The target was an ESAT-6-like protein from Bacillales.

Target sequence: MNSSHVRALARVFQTASDDIKTEEFKLKQSVQNHADEWKGKARDKFDSALEEAGVLFQRHSDNLYNISRELESAANEVDRVREEIERQRELERLARLKER

Starting binder sequence: EDEDEEEERILEELRRSFRRQLRKVFRASMEELEDADDPDERIYEILRRAFRLFVEFGSDLGEDRRSLLDLAMEFLEEFEEEFERRERRRRRRR

In silico complex, binder last:
């Protein structure tokens, strides 16, 4: 088991989380480019839909970030297990030297 | 009327962007799994949960639920086949 690959997976989802935020900014820019074409109640309806979309993007970005943190934690556990195995081998070597 | 057409155009652009991101994430994930030395079942479970989150998000964007499930099932089947292939190799070596 190689923690560097698990950390690479964590970065995949971190990047995906950041990309969702970029897509949200692109959506807002596109809406701003068309904003003067809409008036009154139609503009209010569209602004409400944009706010709802923003909630969805933020939730998805947070979910992907949490996946990234879970993978990073798994990578840290892999490292911890390897360190414990090496520590146990050192204790066994010292015990054999004592013999008795 | 024009507002409805513009809203649908924006949503369709978001759906295309979502599908591109899903494929990109899947490809990158498979590349890391192909290079990994026996990732444990916990890693696969985390990835399966992640792809379920993509399905939920796509559904919230108005993607057809059946089409999203078909795409996610395609990716999940590839993950499960790779996991079973590695289990068979592990048993032979041990």
């Amino acid at each position: 088991m190689n923690s560097s690959h698990v950390r690479a997976l964590a970065r995949v989802f971190q990047t995906a989380s950041d990309d969702i935020k970029t897509e949200e900014f692109k959506l807002k820019q596109s809406v701003q480019n068309h904003a003067d074409e809409w008036k009154g109640k139609a503009r209010d309806k569209f602004d409400s839909a944009l706010e709802e979309a923003g909630v969805l993007f933020q939730r998805h970005s947070d979910n992907l970030y949490n996946i990234s943190r879970e993978l990073e934690s798994a990578a840290n556990e892999v490292d911890r297990v390897r360190e414990e195995i090496e520590r146990q081998r050192e204790l066994e070597r010292l015990a054999r030297l004592k013999e008795r | 009327e024009d507002e409805d057409e513009e809203e649908e155009r924006i949503l369709e652009e978001l759906r295309r962007s979502f599908r591109r991101q899903l494929r990109k994430v899947f490809r990158a994930s498979m590349e890391e799994l192909e290079d990994a030395d026996d990732p444990d079942e916990r890693i696969y479970e985390i990835l399966r949960r992640a792809f379920r989150l993509f399905v939920e998000f796509g559904s919230d964007l108005g993607e057809d639920r059946r089409s999203l499930l078909d795409l996610a099932m395609e990716f999940l089947e590839e993950f499960e086949e790779e996991f079973e292939r590695r289990e068979r190799r592990r048993r032979r070596r041990r």

Nothing here was measured in a laboratory; all structures and binding effects are computational predictions.

The first mutant combined A50G and L53S, and its predicted binding was level with the starting design's. In the binder's second helix, Ala50 had rested against target Phe13 and Ile67, which glycine hardly reached. Ser53 gave up leucine's contact with target Ile67 but formed hydrogen bonds to His60 and Asn63. Polar gains may have offset nonpolar losses, and the starting design remained the current lead.

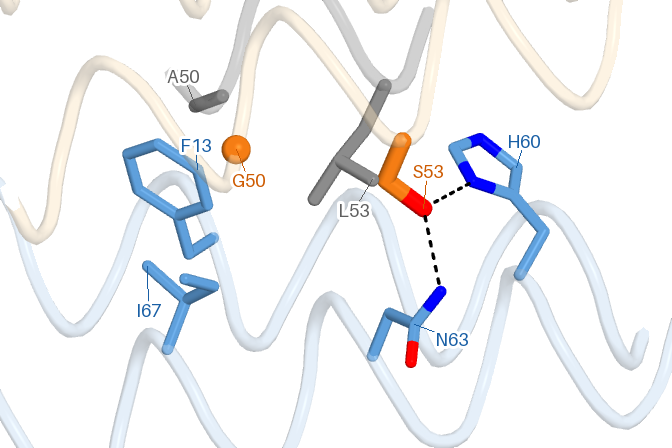
A50G and L53S near target Phe13, His60, Asn63 and Ile67, with old side chains gray, new ones orange and target residues blue. These views use one predicted model apiece and draw its polar contacts as dashes; some don't hold up in repeat predictions, and the text doesn't count them.

Following D60E, the modelled complex showed essentially unchanged binding. The longer acid, farther along the second helix, kept its contact with target Leu56 and added a salt bridge to Arg59. Such pairs often yield little because both charges must shed water, and the change was not kept.

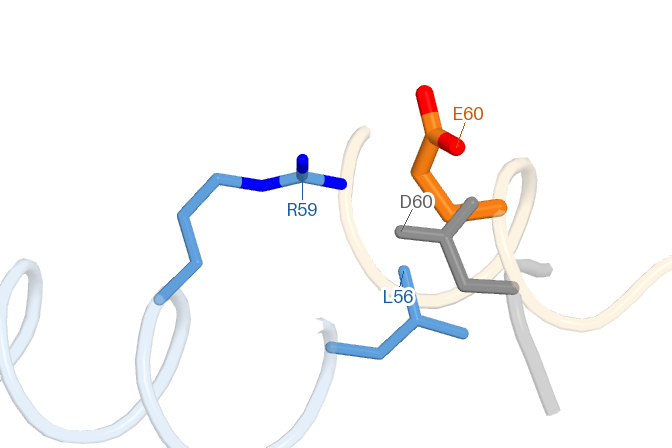
D60E with target Leu56 and Arg59.

With I46M, the binder was predicted to bind more weakly than the current lead. Ile46, in the second helix, had lain against target Ile67, Glu70 and Leu71. Methionine lost Ile67, suggesting that its flexible, unbranched chain filled this site less well.

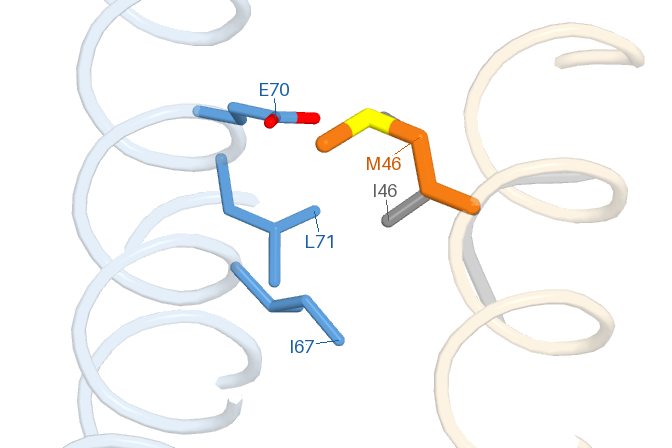
I46M with target Ile67, Glu70 and Leu71.

For the mutant carrying D37N and D38E, the computed result was parity with the current lead. Both positions lay in the loop between the binder's first two helices and only grazed target Met1, before and after. Neither change was kept.

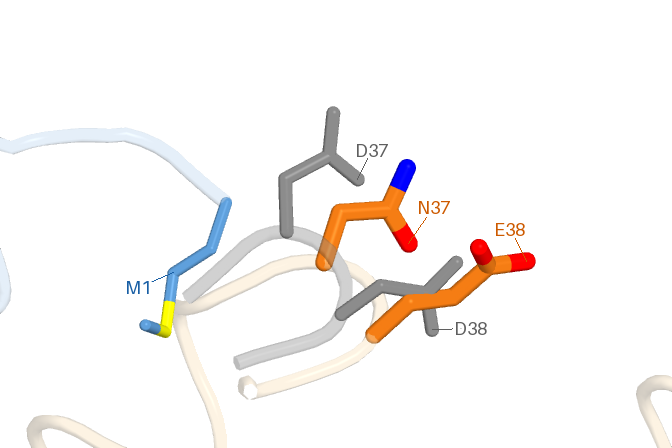
D37N and D38E near target Met1.

Following I10V and L14R, the complex showed improved predicted binding. In the binder's first helix, Val10 settled against target Leu27, which isoleucine had only brushed. Arg14 retained leucine's contacts with target Leu27 and Phe57, reached Ala53, and added a salt bridge to Glu24 and a hydrogen bond to the Leu50 backbone. Arginine's long stem can cover a nonpolar surface while its charged tip finds polar partners, though neither change was tested alone. This mutant became the current lead.

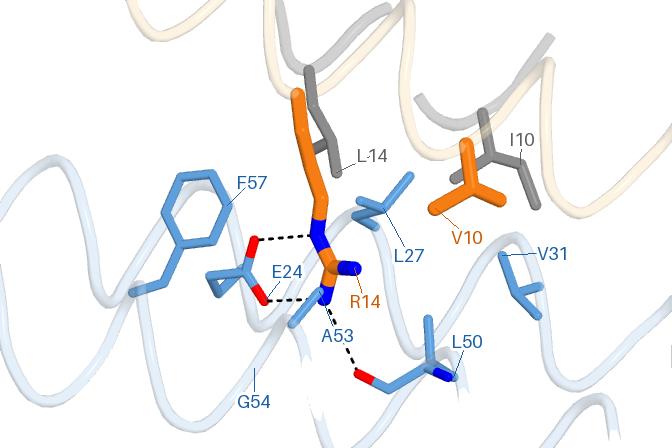
I10V and L14R with target Glu24, Leu27, Leu50, Ala53 and Phe57.

The I46L mutant was predicted to bind far more weakly than the current lead, and it could not be placed reliably on the target. Leucine matches isoleucine in size but branches farther from the backbone. Together with the methionine result, this suggested that the site beside target Ile67, Glu70 and Leu71 required a particular shape as well as hydrophobicity.

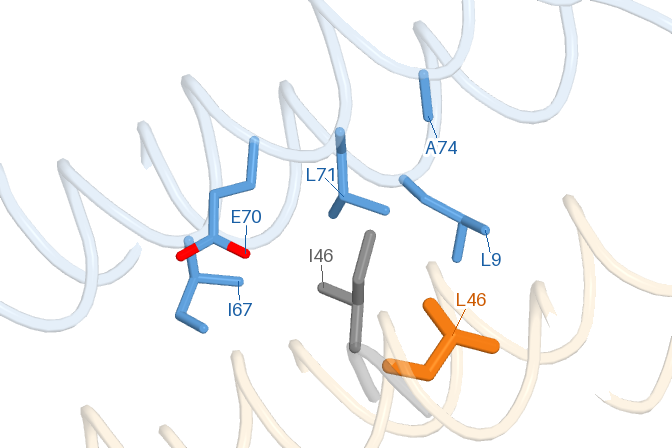
I46L, overlaid on the earlier pose, with target Ile67, Glu70 and Leu71.

For L33A with L53M, the prediction was a large loss of binding, with no dependable model of the complex. Binder Leu33, late in the first helix, had scarcely met target Met1 and Leu9, while Leu53 had leaned on Asn63 and Ile67. Since serine had been tolerated at position 53 alongside A50G, leucine did not seem essential there, and the contacts left this loss unexplained.

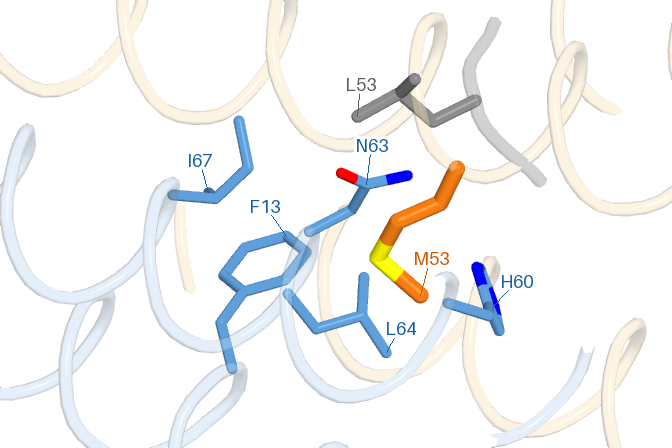
L53M, overlaid on the earlier pose, with target His60, Asn63 and Ile67.

Following L47P, predicted binding was severely impaired, and the binder's placement became uncertain. Leu47 had touched target Phe13 from within the second helix. Proline lacks the backbone hydrogen that a helix needs, so it probably disturbed neighboring binder residues such as Ile46 as well.

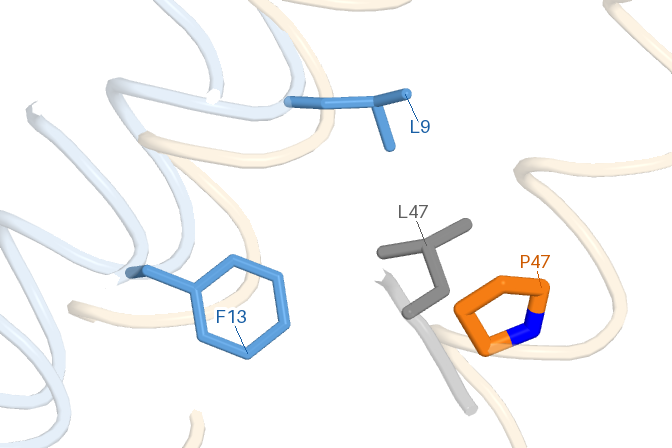
L47P, overlaid on the earlier pose, with target Leu9 and Phe13.

A mutant with L53F and F57H was expected to bind much more weakly than the current lead and gave no trustworthy complex. Binder Leu53 had contacted target Asn63 and Ile67, and binder Phe57 had nestled against the target's Leu56, Phe57 and His60. Crowding at position 53 or a more polar ring at position 57 could have been responsible.

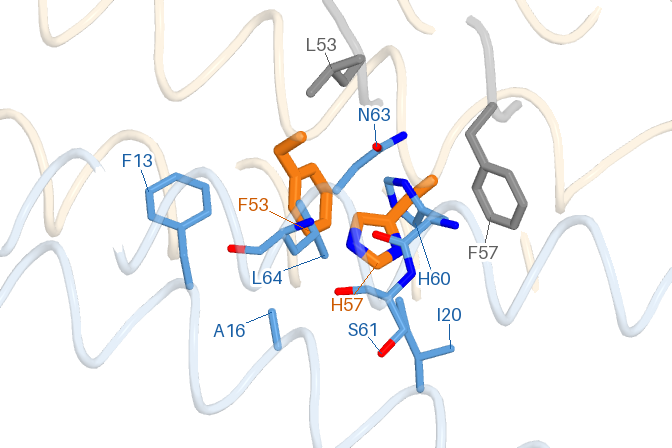
L53F and F57H, overlaid on the earlier pose, with target Phe13, Ile20, His60, Asn63 and Leu64.

The combination of E3N, S17A, F57A and D60N produced a large computed loss, again without a reliable binding arrangement. In the current lead, Glu3 had met target Trp38 and Ala42, Ser17 had skimmed Glu23, and Asp60 had touched Leu56. Removing the binder's Phe57 ring from its patch around target His60 was a plausible cause, but it was not isolated.

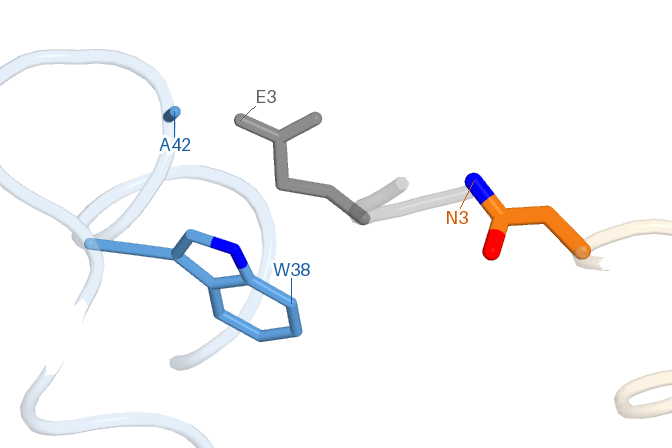
E3N, overlaid on the earlier pose, with target Trp38 and Ala42.

Following D4L, E7L, F18Y and R20T, all in the first helix, the modelled complex showed impaired binding. Leu4 exchanged a salt bridge to target Lys45 for contact with Trp38, and Leu7 moved from Ala49 to Val31 and Phe46. Tyr18 engaged target Ile20, Phe57 and His60, hydrogen bonding to the histidine, while Thr20 lost arginine's faint contact with Glu23. Binder Glu3 and Glu6 also lost contacts, so the new interactions may have come at the cost of the helix's earlier fit.

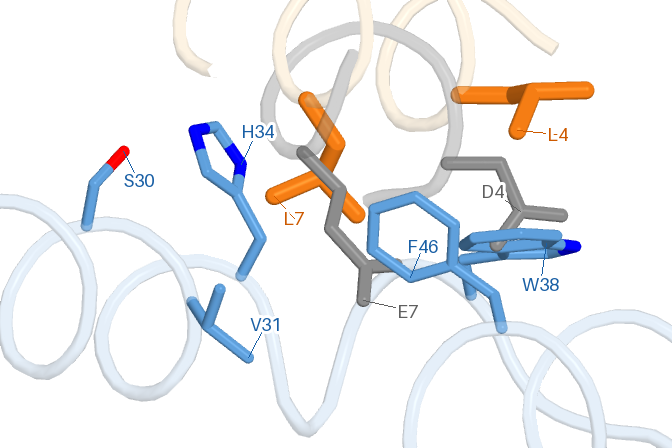
D4L and E7L, with the old binder overlaid on the new pose, near target Val31, Trp38 and Phe46.

With R20L alone, the binder was predicted to bind about as strongly as the current lead. Arg20 had been at the fringe of target Glu23, and leucine found no lasting partner. The position apparently contributed little at this stage, and arginine stayed.

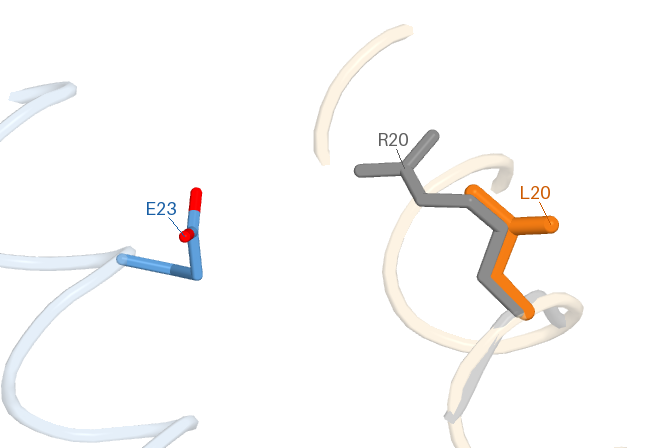
R20L near target Glu23.

For E7D with D60S, the result was a steep drop in predicted binding, and no convincing complex emerged. Binder Glu7 had touched target Ala49, and Asp60 had touched Leu56. Both replacements were shorter, and aspartate favors helices less than glutamate does, but these modest contacts did not explain so large a loss.

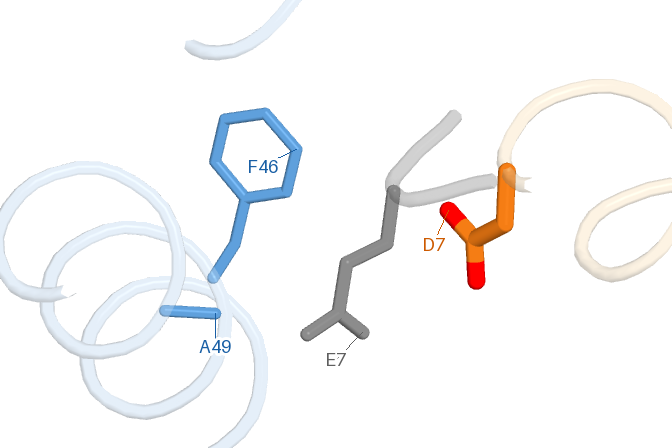
E7D, overlaid on the earlier pose, with target Phe46 and Ala49.

Following E6A, E13V, D37A and D40H, computed binding was greatly impaired. In the first helix, Ala6 still met target Trp38 but lost Phe46, and Val13 lost glutamate's contact with Leu27. In the loop, Ala37 lacked the earlier backbone hydrogen bond to target Met1, and His40 found no steady partner. The binder's Arg14 also lost its bond to target Leu50, and Asp4 its salt bridge to Lys45, suggesting a general loosening that no single change could be blamed for.

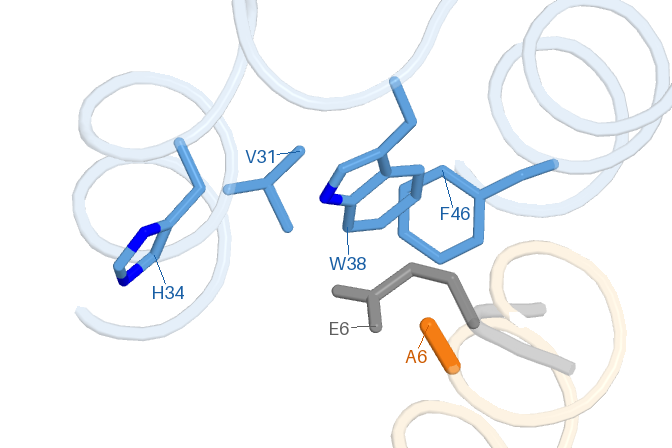
E6A with target Val31, His34, Trp38 and Phe46.

The K24R mutant was predicted to bind more strongly than the current lead, and it took over that role. Arginine, in the first helix, preserved lysine's salt bridge to target Asp19 and added contact with Val12, probably helped by its greater reach and flat tip. Elsewhere, binder Arg9 gained a hydrogen bond to target Ser30, and Ser17 and Arg20 engaged Glu23, although the Asp4 salt bridge and some other contacts disappeared.

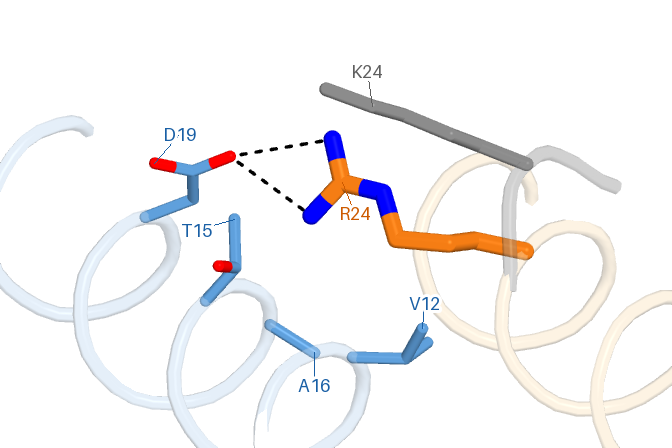
K24R with target Val12, Thr15, Ala16 and Asp19.

For Q21N, predicted binding was on a par with the current lead. The shorter amide in the first helix sat against target Ala16 and Ile20 just as glutamine had. The change was not kept at this point.

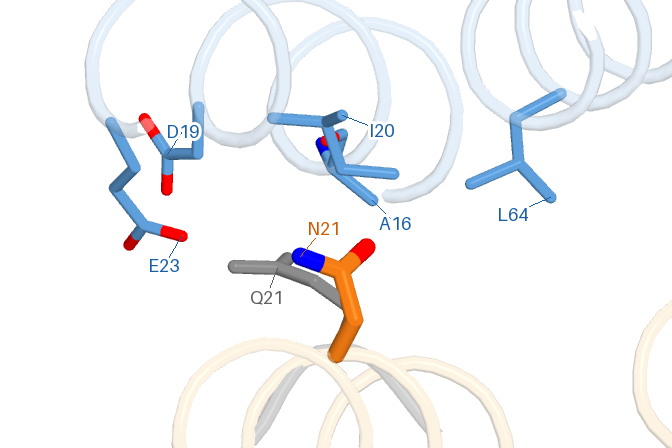
Q21N with target Ala16, Asp19 and Ile20.

Following D2E, R42M, I46W and F57L, predicted binding fell sharply, leaving the binder's position unresolved. Binder Asp2 had touched target Trp38, and Arg42 had hydrogen bonded to Ser73 and contacted Ala74. The mutant also put a bulky ring at the shape-sensitive position 46 and removed the binder ring lying against target Leu56, Phe57 and His60. Any of these changes could have contributed.

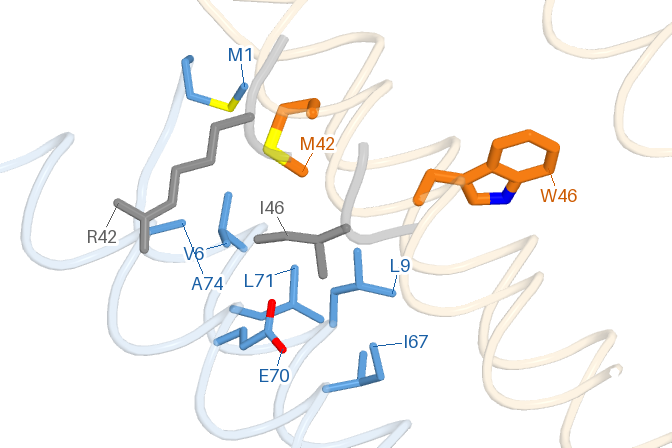
R42M and I46W, overlaid on the earlier pose, with target Ile67, Glu70, Leu71 and Ala74.

With S17L, Q21N, V25I and E32F, all in the first helix, the binder was predicted to bind more strongly than the current lead and replaced it. Leu17 traded serine's hydrogen bond to target Glu23 for broad contact with Asp19, Ile20, Glu23 and Phe57. Asn21 left target Ile20 and hydrogen bonded to Asp19, which also became the salt-bridge partner of binder Arg20. Ile25 extended from target Phe13 to Ala16 and Leu64, and Phe32 covered Met1, His5, Val6 and Leu9, where glutamate had met only Leu9. Since Q21N alone had been neutral, greater nonpolar coverage was the likelier explanation, though the individual shares were unknown.

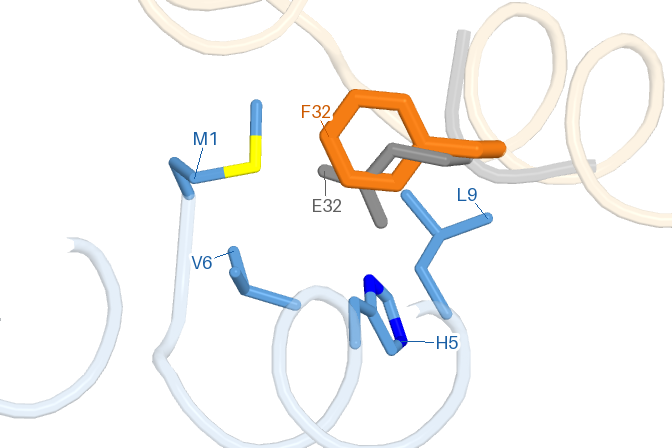
E32F with target Met1, His5, Val6 and Leu9.

This mutant was the best overall, with a confidently modelled interface and far better predicted binding than the starting design. It carried I10V, L14R, S17L, Q21N, K24R, V25I and E32F.

Final binder sequence: EDEDEEEERVLEERRRLFRRNLRRIFRASMEFLEDADDPDERIYEILRRAFRLFVEFGSDLGEDRRSLLDLAMEFLEEFEEEFERRERRRRRRR

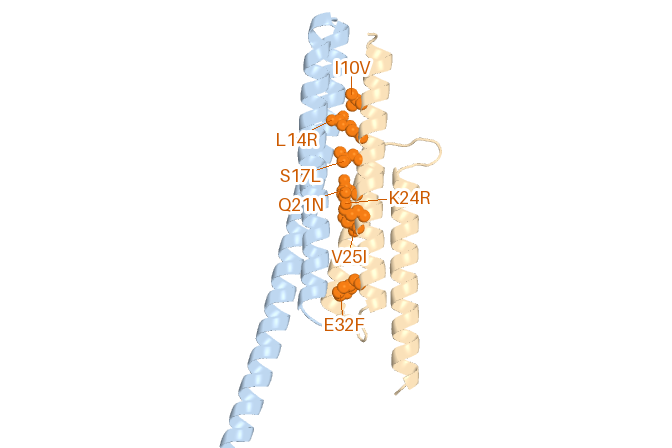
The final complex, with the target pale blue, the binder pale orange and side chains that differ from the start as orange spheres.

For this target, the predictions favored two binder helices covering a long nonpolar surface, with polar partners along its edge. On the first helix, they favored hydrophobic side chains at positions 10, 17, 25 and 32, facing target Leu27, Ile20, Phe13 and Leu9 respectively, although these arrived in groups. Arginine suited positions 14 and 24, where it could touch nonpolar residues while pairing with target Glu24 and Asp19.

On the second helix, the predictions favored keeping Ile46 against target Ile67 and Leu71, Leu47 against Phe13, and probably the aromatic ring at position 57 beside target Leu56 and His60. They disfavored proline at position 47 and even similar-sized replacements at position 46. Mutants that altered Glu6 or Glu7 also fared poorly, though always with other changes present, while conservative swaps at loop positions 37 and 38 and an extra salt bridge from position 60 brought no predicted benefit.